Biochemist: Our target is RelE, the mRNA-degrading endonuclease of the RelBE toxin-antitoxin system, and the binder is an antibody Fv.

Target: MSEWDWELTDTARRDFDGLDEHARDRIASKLNEIVTDEWRDPPDHLEPLQGTPHQKLRVGPFRLGCRTDRTEHVLYVLRIRKRGGDAYRSDDD

Starting design: VH: QVQLVQSGAEVKKPGASVKVSCKASGYTFTYSQMHWVRQAPGQGLEWMGYIALDWGRTSYHQNFKDRVTMTRDTSISTAYMELSRLRSDDTAVYYCARKFWRDLEHVGMDIWGQGTTVTVSS VL: DIVMSQSPSSLSASVGDRVTITCKSSQSLYDDLFLGNRLAWYQQKPGKSPKLLIYWASKRESGVPDRFSGSGSGTDFTLTISSLQPEDFATYYCQQNLVGITFGQGTKLEIK

In silico complex, binder last:
């Protein structure tokens, strides 16, 4: 029985908060679907990136940089970017 | 306190296999990938591949994929690299190096083992 | 593989000199998901393991002196030592981690 949850890092939270409400709802809905999937655990939904501990998830026009913690059963979202171009980030400190 | 300690030097004949161990301490072992990098005498660094220590998935460089096996035993925080069908040009120092993923922006190999000299001589 | 070419292969310098080492990749190392160049620099002294100096092209690893700095983007990268110290004589390697891992061939820095 999967007991997974998802979390945004500080960087991903800033990315997420910069999106419009429809984009935020779409991303949160997909993440909720992944962590509650009866047949596949979260790692099976993600594409690995070679040479780095990161993984990728596509949600419509968005790409999420991710990492799963199989010990704590948490899907961490590290970054959120729009496909085909970079959204300007005005506050990276 | 964070360290990787490798097994001792090996002398092998061509055609043999070698298995090098890399024991981690001072951090949570499964929060990293373990990479293996070798260095022939007087030469540069050559990446061999890695194992994801939480899950056990491996990715090997094309030059080694038919001869290398990377494994781990999470109960003793130890990673292993086995290289088979040894040739004289496999003589090198073999390093384990971690990539720690709990530093979510850090992508370097920040801790290296001391190296294991493997000598293959006929 | 992404090919990493370092220049020069070796150089001699005196304590106090400013030193630059360049690294060129066969394709861009920019990761447009994570907004950074996936390039690292390592220092290796004879008989010792490599030591991480720089990651994300320009971020200094904890405990690395501030005389070490990295710069560049895309395919062209530079490691700079602003005032060379006796302990800096070593071999330096760049490394890409965008597609697998490739090291440059190394740059040996020697005492003049």
């Amino acid at each position: 029985m999967s007991e997974w949850d998802w979390e945004l890092t500080d960087t991903a939270r800033r990315d997420f908060d910069g999106l419009d409400e429809h984009a935020r709802d779409r991303i949160a809905s997909k993440l909720n679907e992944i962590v509650t999937d009866e047949w596949r655990d979260p790692p099976d939904h993600l594409e690995p990136l070679q040479g780095t501990p990161h993984q990728k998830l596509r949600v419509g026009p968005f790409r999420l940089g991710c990492r799963t913690d199989r010990t704590e059963h948490v899907l961490y979202v590290l970054r959120i970017r729009k496909r085909g171009g970079d959204a300007y980030r005005s506050d990276d400190d | 306190q964070v360290q990787l300690v490798q097994s001792g030097a090996e002398v092998k004949k061509p055609g043999a296999s070698v298995k090098v161990s890399c024991k981690a301490s001072g951090y949570t072992f499964t929060y990293s990938q373990m990479h293996w990098v070798r260095q022939a005498p007087g030469q540069g660094l050559e990446w061999m591949g890695y194992i994801a220590l939480d899950w056990g998935r491996t990715s090997y460089h094309q030059n080694f994929k038919d001869r290398v096996t990377m494994t781990r035993d999470t109960s003793i925080s130890t990673a292993y690299m086995e290289l088979s069908r040894l040739r004289s040009d496999d003589t090198a120092v073999y390093y384990c190096a971690r990539k720690f993923w709990r530093d979510l922006e850090h992508v370097g190999m920040d801790i290296w083992g001391q190296g294991t000299t493997v000598t293959v001589s006929s | 593989d992404i090919v990493m070419s370092q220049s020069p292969s070796s150089l001699s310098a005196s304590v106090g000199d400013r030193v630059t080492i360049t690294c060129k990749s066969s394709q861009s190392l920019y990761d447009d998901l994570f907004l950074g160049n996936r390039l690292a620099w390592y220092q290796q002294k004879p008989g010792k393991s490599p030591k991480l100096l720089i990651y994300w092209a320009s971020k200094r690893e904890s405990g690395v002196p501030d005389r070490f700095s990295g710069s560049g983007s895309g395919t062209d990268f530079t490691l700079t030592i602003s005032s060379l110290q006796p302990e800096d004589f070593a071999t330096y390697y760049c490394q890409q981690n965008l597609v697998g891992i490739t090291f440059g061939q190394g740059t040996k820095l020697e005492i003049k």

What does the site look like?

Structural biologist: RelE's strands present Arg63, Arg67, Arg79 and Arg81, along with Gly65, Tyr76 and Leu78. The site also includes the loop from Leu49 to His54 and a helical patch at Pro43 and Asp44. HC and LC mark the binder's heavy and light chains, each numbered sequentially. All structures and binding effects here are computed, not measured.

Biochemist: What happens with HC L104F plus LC V99N?

Structural biologist: The starting design has no reliable placement on RelE, so the old residues' contacts are unknown. The mutant is predicted to bind far better and becomes the template for further changes. HC Phe104, in CDR-H3, lies against RelE's Thr9, Arg67, Tyr76 and Leu78, with its backbone hydrogen-bonded to His54. LC Asn99, in CDR-L3, only grazes RelE's Gln50. The ring's broad packing surface is a plausible explanation, though neither change is isolated.

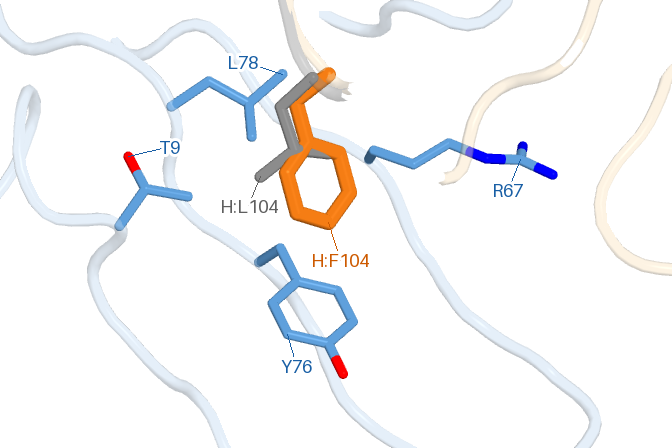
HC L104F beside RelE's Thr9, Arg67, Tyr76 and Leu78, with the old side chain gray, the new one orange and target residues blue. Each close-up shows one of several predicted models, with close polar atoms joined by dashes; a bond that most other predictions lack is treated as absent in the text.

Biochemist: And HC Q33N, in CDR-H1?

Structural biologist: HC Gln33 hydrogen-bonds to the backbone of RelE's Thr52 and rests on Pro53. Shortening it is predicted to be very harmful. No convincing pose remains, perhaps because the shorter amide cannot reach a bond this template needs.

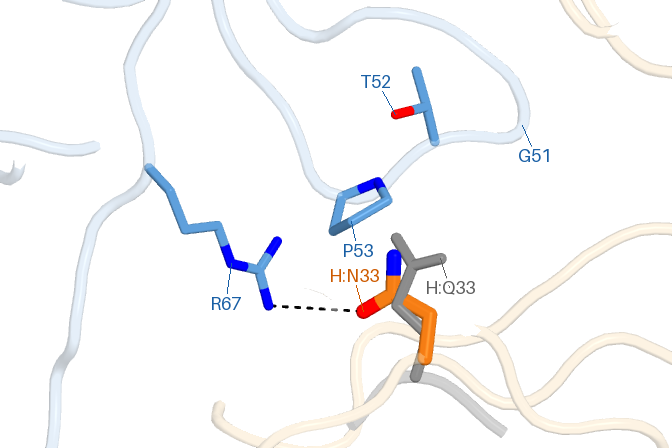
HC Q33N near RelE's Gly51, Thr52, Pro53 and Arg67.

Biochemist: How about HC Y31E with LC R38E?

Structural biologist: HC Tyr31 brushes RelE's Asp69 and Glu72, while LC Arg38, in CDR-L1, hydrogen-bonds to its Thr52 and His54. The modelled interface deteriorates sharply, leaving the placement uncertain. One glutamate may repel the target's acids, and the other cannot donate arginine's hydrogen bonds. Either could be responsible.

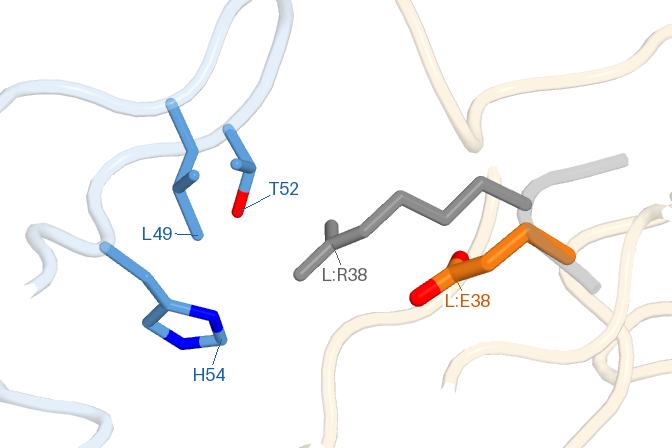
LC R38E with RelE's Leu49, Thr52 and His54.

Biochemist: What do HC D54R and LC F34T do together?

Structural biologist: HC Asp54, in CDR-H2, forms a salt bridge with RelE's Arg67 and leans on Arg70. LC Phe34 covers the target's His54, Gly65, Leu78 and Arg79. This mutant is predicted to bind much worse and has no dependable pose. Arginine facing arginine probably repels, and threonine may be too small to replace the ring.

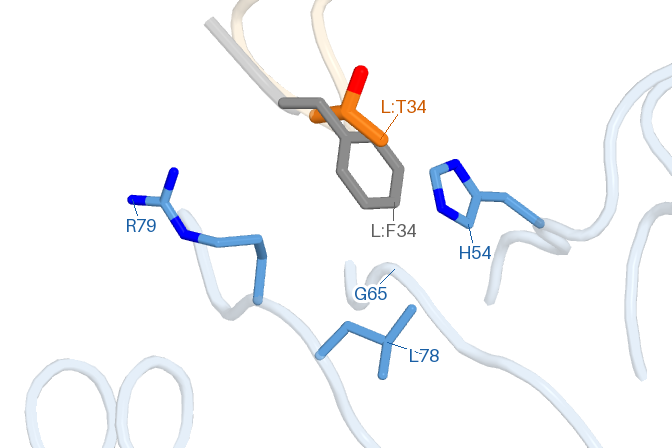
LC F34T, overlaid on the template's pose, with RelE's His54, Gly65, Leu78 and Arg79.

Biochemist: And HC H35P with LC L33D?

Structural biologist: HC His35 sits against RelE's Gly51, and LC Leu33 nestles among its Lys56, Arg63, Leu64, Gly65 and Arg81. The pair is predicted to be severely harmful, with no clear binding arrangement. Proline may distort the backbone, while aspartate, despite the positive neighbours, may sacrifice nonpolar packing.

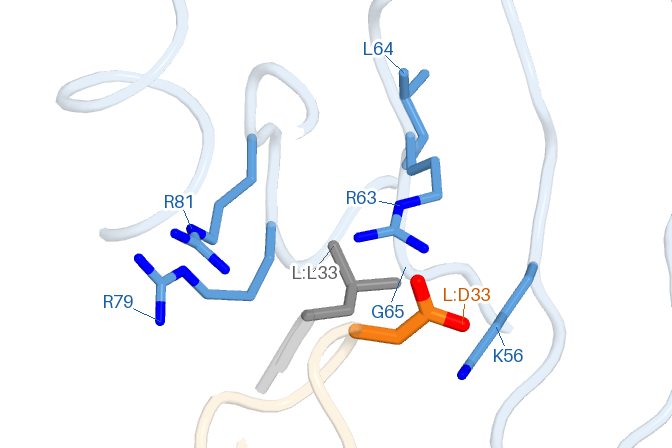
LC L33D, overlaid on the template's pose, among RelE's Lys56, Arg63, Leu64, Gly65 and Arg81.

Biochemist: What about HC F104Y with LC G100L?

Structural biologist: HC Phe104 occupies the patch around RelE's Tyr76 and Leu78, and LC Gly100 bonds backbone to backbone with its Gln50. Again the modelled interface deteriorates greatly, and no trustworthy pose emerges. Burying a hydroxyl could be costly, or leucine could crowd CDR-L3.

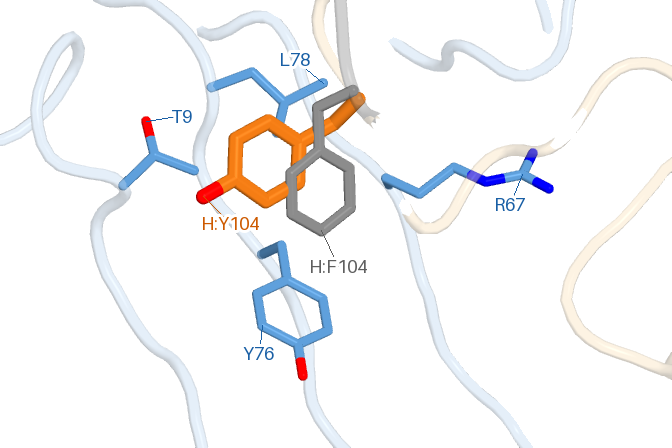
HC F104Y with RelE's Thr9, Arg67, Tyr76 and Leu78.

Biochemist: Suppose HC Q33N comes with HC A52D.

Structural biologist: HC Gln33 holds the backbone of RelE's Thr52, whereas HC Ala52 has no consistent partner. This combination is predicted to bind far better, and both changes enter the template. HC Asn33 keeps only the packing on RelE's Pro53, but HC Asp52 forms a salt bridge with Arg67. HC Trp55 gains contacts with the target's Trp4, Asp41 and Thr68, while LC Asp32 loses a backbone bond to Arg81. Since Q33N alone is unfavorable, A52D makes the difference, probably through charge pairing.

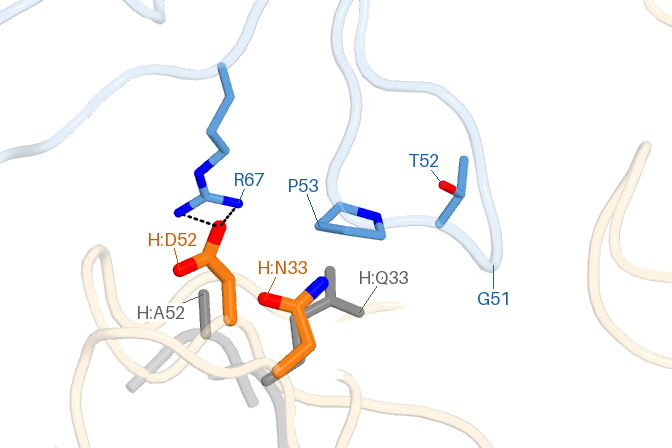
HC Q33N and A52D with RelE's Gly51, Thr52, Pro53 and Arg67.

Biochemist: How does CDR-H3 respond to HC W101Y and F104M?

Structural biologist: HC Trp101 spans RelE's Pro53, Arg67 and Asp69, and HC Phe104 also meets Arg67 within its patch. The changes are predicted to be strongly harmful. HC Tyr101 misses the target's Asp69, HC Met104 retains only Leu78, and HC Asp52 loses its salt bridge. The original rings may both cover the surface and position RelE's Arg67.

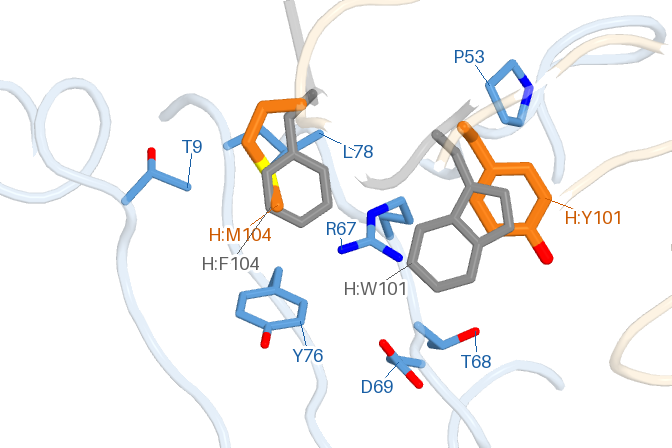
HC W101Y and F104M around RelE's Pro53, Arg67, Asp69, Tyr76 and Leu78.

Biochemist: What does HC D54S do?

Structural biologist: HC Asp54 pairs with RelE's Arg67 and hydrogen-bonds with Arg70, but lies near the negative Asp69. Serine is predicted to be harmless, without clear benefit, so the template keeps aspartate. HC Ser54 retains a backbone bond to RelE's Arg70. Lost attraction and relieved repulsion may roughly cancel, especially with HC Asp52 already engaging Arg67.

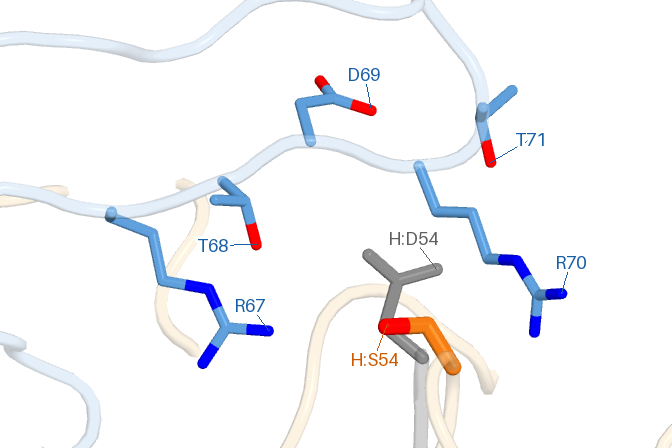
HC D54S beside RelE's Arg67, Asp69 and Arg70.

Biochemist: And LC L33Q?

Structural biologist: LC Leu33 fills the patch formed by RelE's Lys56, Arg63 to Gly65, and Arg81. With glutamine, the Fv is predicted to bind worse. It gains a hydrogen bond to the backbone of RelE's Arg63 but packs only against Arg63 and Gly65. The polar bond apparently cannot repay the lost packing.

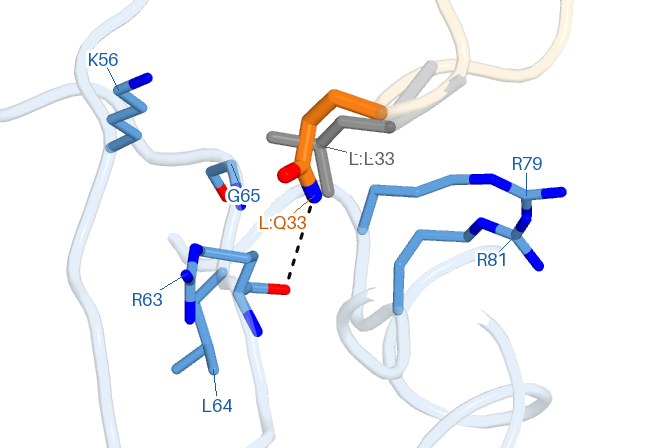
LC L33Q among RelE's Lys56, Arg63, Leu64, Gly65 and Arg81.

Biochemist: What of LC F34Y with LC N99S?

Structural biologist: LC Phe34 lies over RelE's His54, Gly65, Leu78 and Arg79, and LC Asn99 skims Gln50. The modelled interface deteriorates. Both replacements keep those partners, while HC Ser59 gains contact with RelE's Gln50 and HC Tyr50 leaves Gly51. These contacts offer no clear explanation.

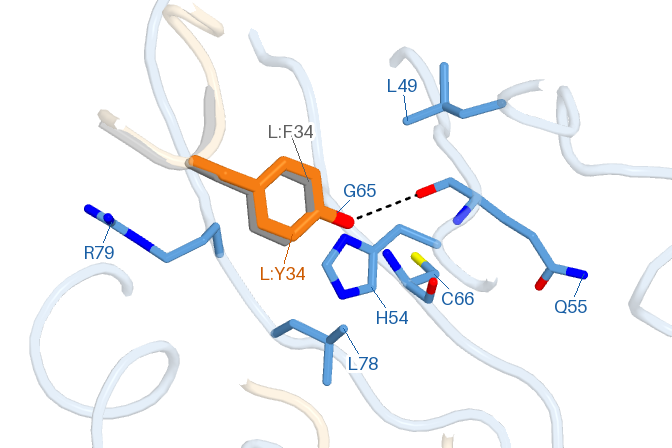
LC F34Y with RelE's His54, Gly65, Leu78 and Arg79.

Biochemist: How does HC W55L fare?

Structural biologist: HC Trp55, in CDR-H2, touches RelE's Trp4, Asp41, Pro43, Thr68 and Arg70, and hydrogen-bonds to Thr68. The change is predicted to be helpful and joins the template. HC Leu55 touches only RelE's Pro43, but HC Tyr31 now packs against its Asp69 and HC Lys99 against Pro53. A smaller side chain may let neighbouring loops settle closer.

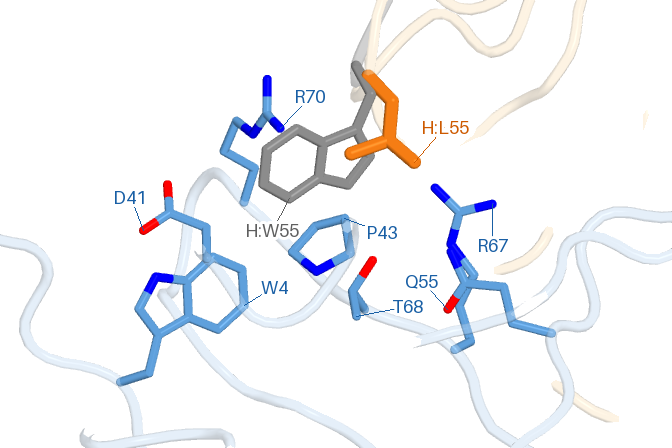
HC W55L near RelE's Trp4, Asp41, Pro43, Thr68 and Arg70.

Biochemist: And HC R57P with LC G100A?

Structural biologist: HC Arg57 rests on RelE's Pro43, bonds to its backbone and pairs with Asp44. LC Gly100 holds the backbone of the target's Gln50. This mutant is predicted to bind worse. LC Ala100 preserves that bond, but HC Pro57 has no lasting contact, and some CDR-H3 packing disappears. Losing arginine seems the likelier cause, though alanine may contribute.

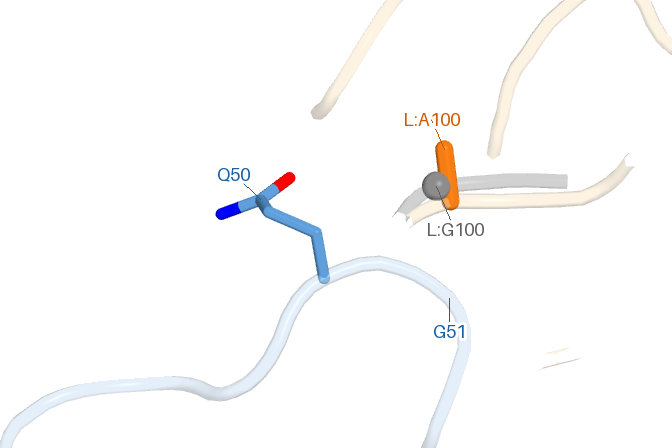
LC G100A beside RelE's Gln50 and Gly51.

Biochemist: What happens with HC Y31K and L55W?

Structural biologist: HC Tyr31 now packs against and hydrogen-bonds to RelE's Asp69, while HC Leu55 meets Pro43. The modelled interface deteriorates markedly. HC Lys31 pairs with the target's Asp69 and tryptophan regains its contacts, but HC Asp52 and Asp54 lose their salt bridges to Arg67. Those bridges coexist with tryptophan in the earlier template, so lysine may be disturbing the charge network.

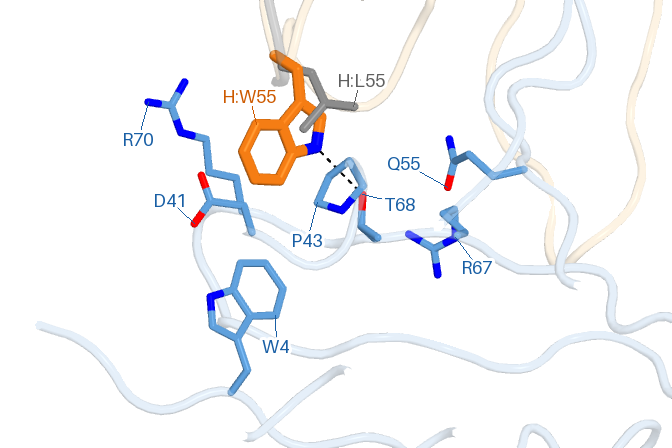
HC L55W with RelE's Trp4, Asp41, Pro43, Arg67, Thr68 and Arg70.

Biochemist: And LC L33F with LC L98R?

Structural biologist: LC Leu33 sits in its patch around RelE's Leu64, and LC Leu98 scarcely reaches Gln50. Together the changes are predicted to be very harmful. LC Phe33 contacts only RelE's Arg63, and LC Arg98 finds no steady partner. LC Asp32 loses its salt bridge to the target's Arg63, and HC Arg57 leaves Pro43. The ring may fit poorly, or the added arginine may unsettle the loops.

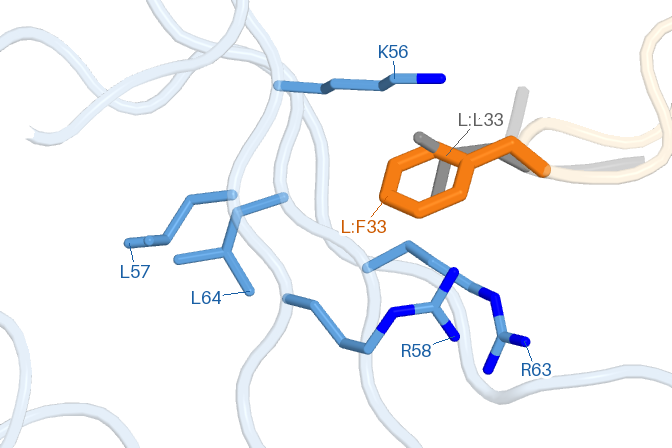
LC L33F, with the template overlaid on the mutant's pose, near RelE's Lys56, Arg58, Arg63 and Leu64.

Biochemist: Which design comes out best overall?

Structural biologist: The template carrying HC Q33N, A52D, W55L and L104F with LC V99N, which is predicted to bind far better than the start.

Its sequence: VH: QVQLVQSGAEVKKPGASVKVSCKASGYTFTYSNMHWVRQAPGQGLEWMGYIDLDLGRTSYHQNFKDRVTMTRDTSISTAYMELSRLRSDDTAVYYCARKFWRDFEHVGMDIWGQGTTVTVSS VL: DIVMSQSPSSLSASVGDRVTITCKSSQSLYDDLFLGNRLAWYQQKPGKSPKLLIYWASKRESGVPDRFSGSGSGTDFTLTISSLQPEDFATYYCQQNLNGITFGQGTKLEIK

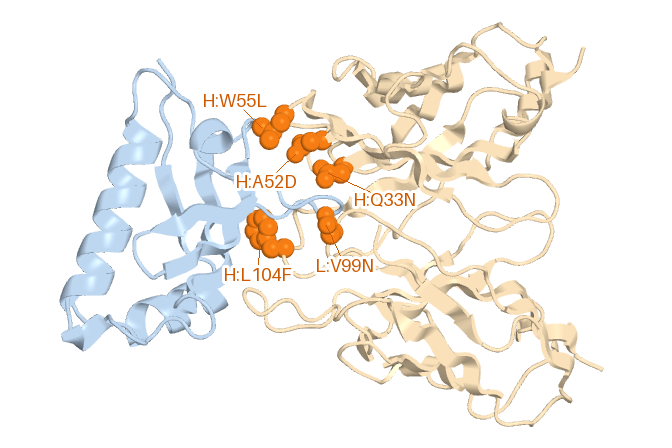
The whole final complex, with RelE pale blue, the binder pale orange and side chains that differ from the start as orange spheres.

Biochemist: So what does RelE want from a binder?

Structural biologist: The predictions favor surrounding its Arg67 with an acid at HC 52 and the rings of HC Trp101 and Phe104. HC 54 then accepts aspartate or serine, and HC 55 prefers leucine to tryptophan. RelE's strands, though rich in arginine, appear to want nonpolar packing from LC Leu33 and Phe34. Hydrogen-bond donors complete the modelled interface: LC Arg38 at the target's Thr52 and His54, HC Arg57 at Pro43 and Asp44, and HC Tyr31 at Asp69.

They disfavor a polar residue at LC 33, and shortening HC Gln33 without HC Asp52. Less certainly, because the changes come in pairs, they argue against charge reversals at HC 54 or LC 38, charges at HC 31, prolines at HC 35 or 57, extra bulk at LC 33 or 100, and replacing the rings at HC 101, HC 104 or LC 34.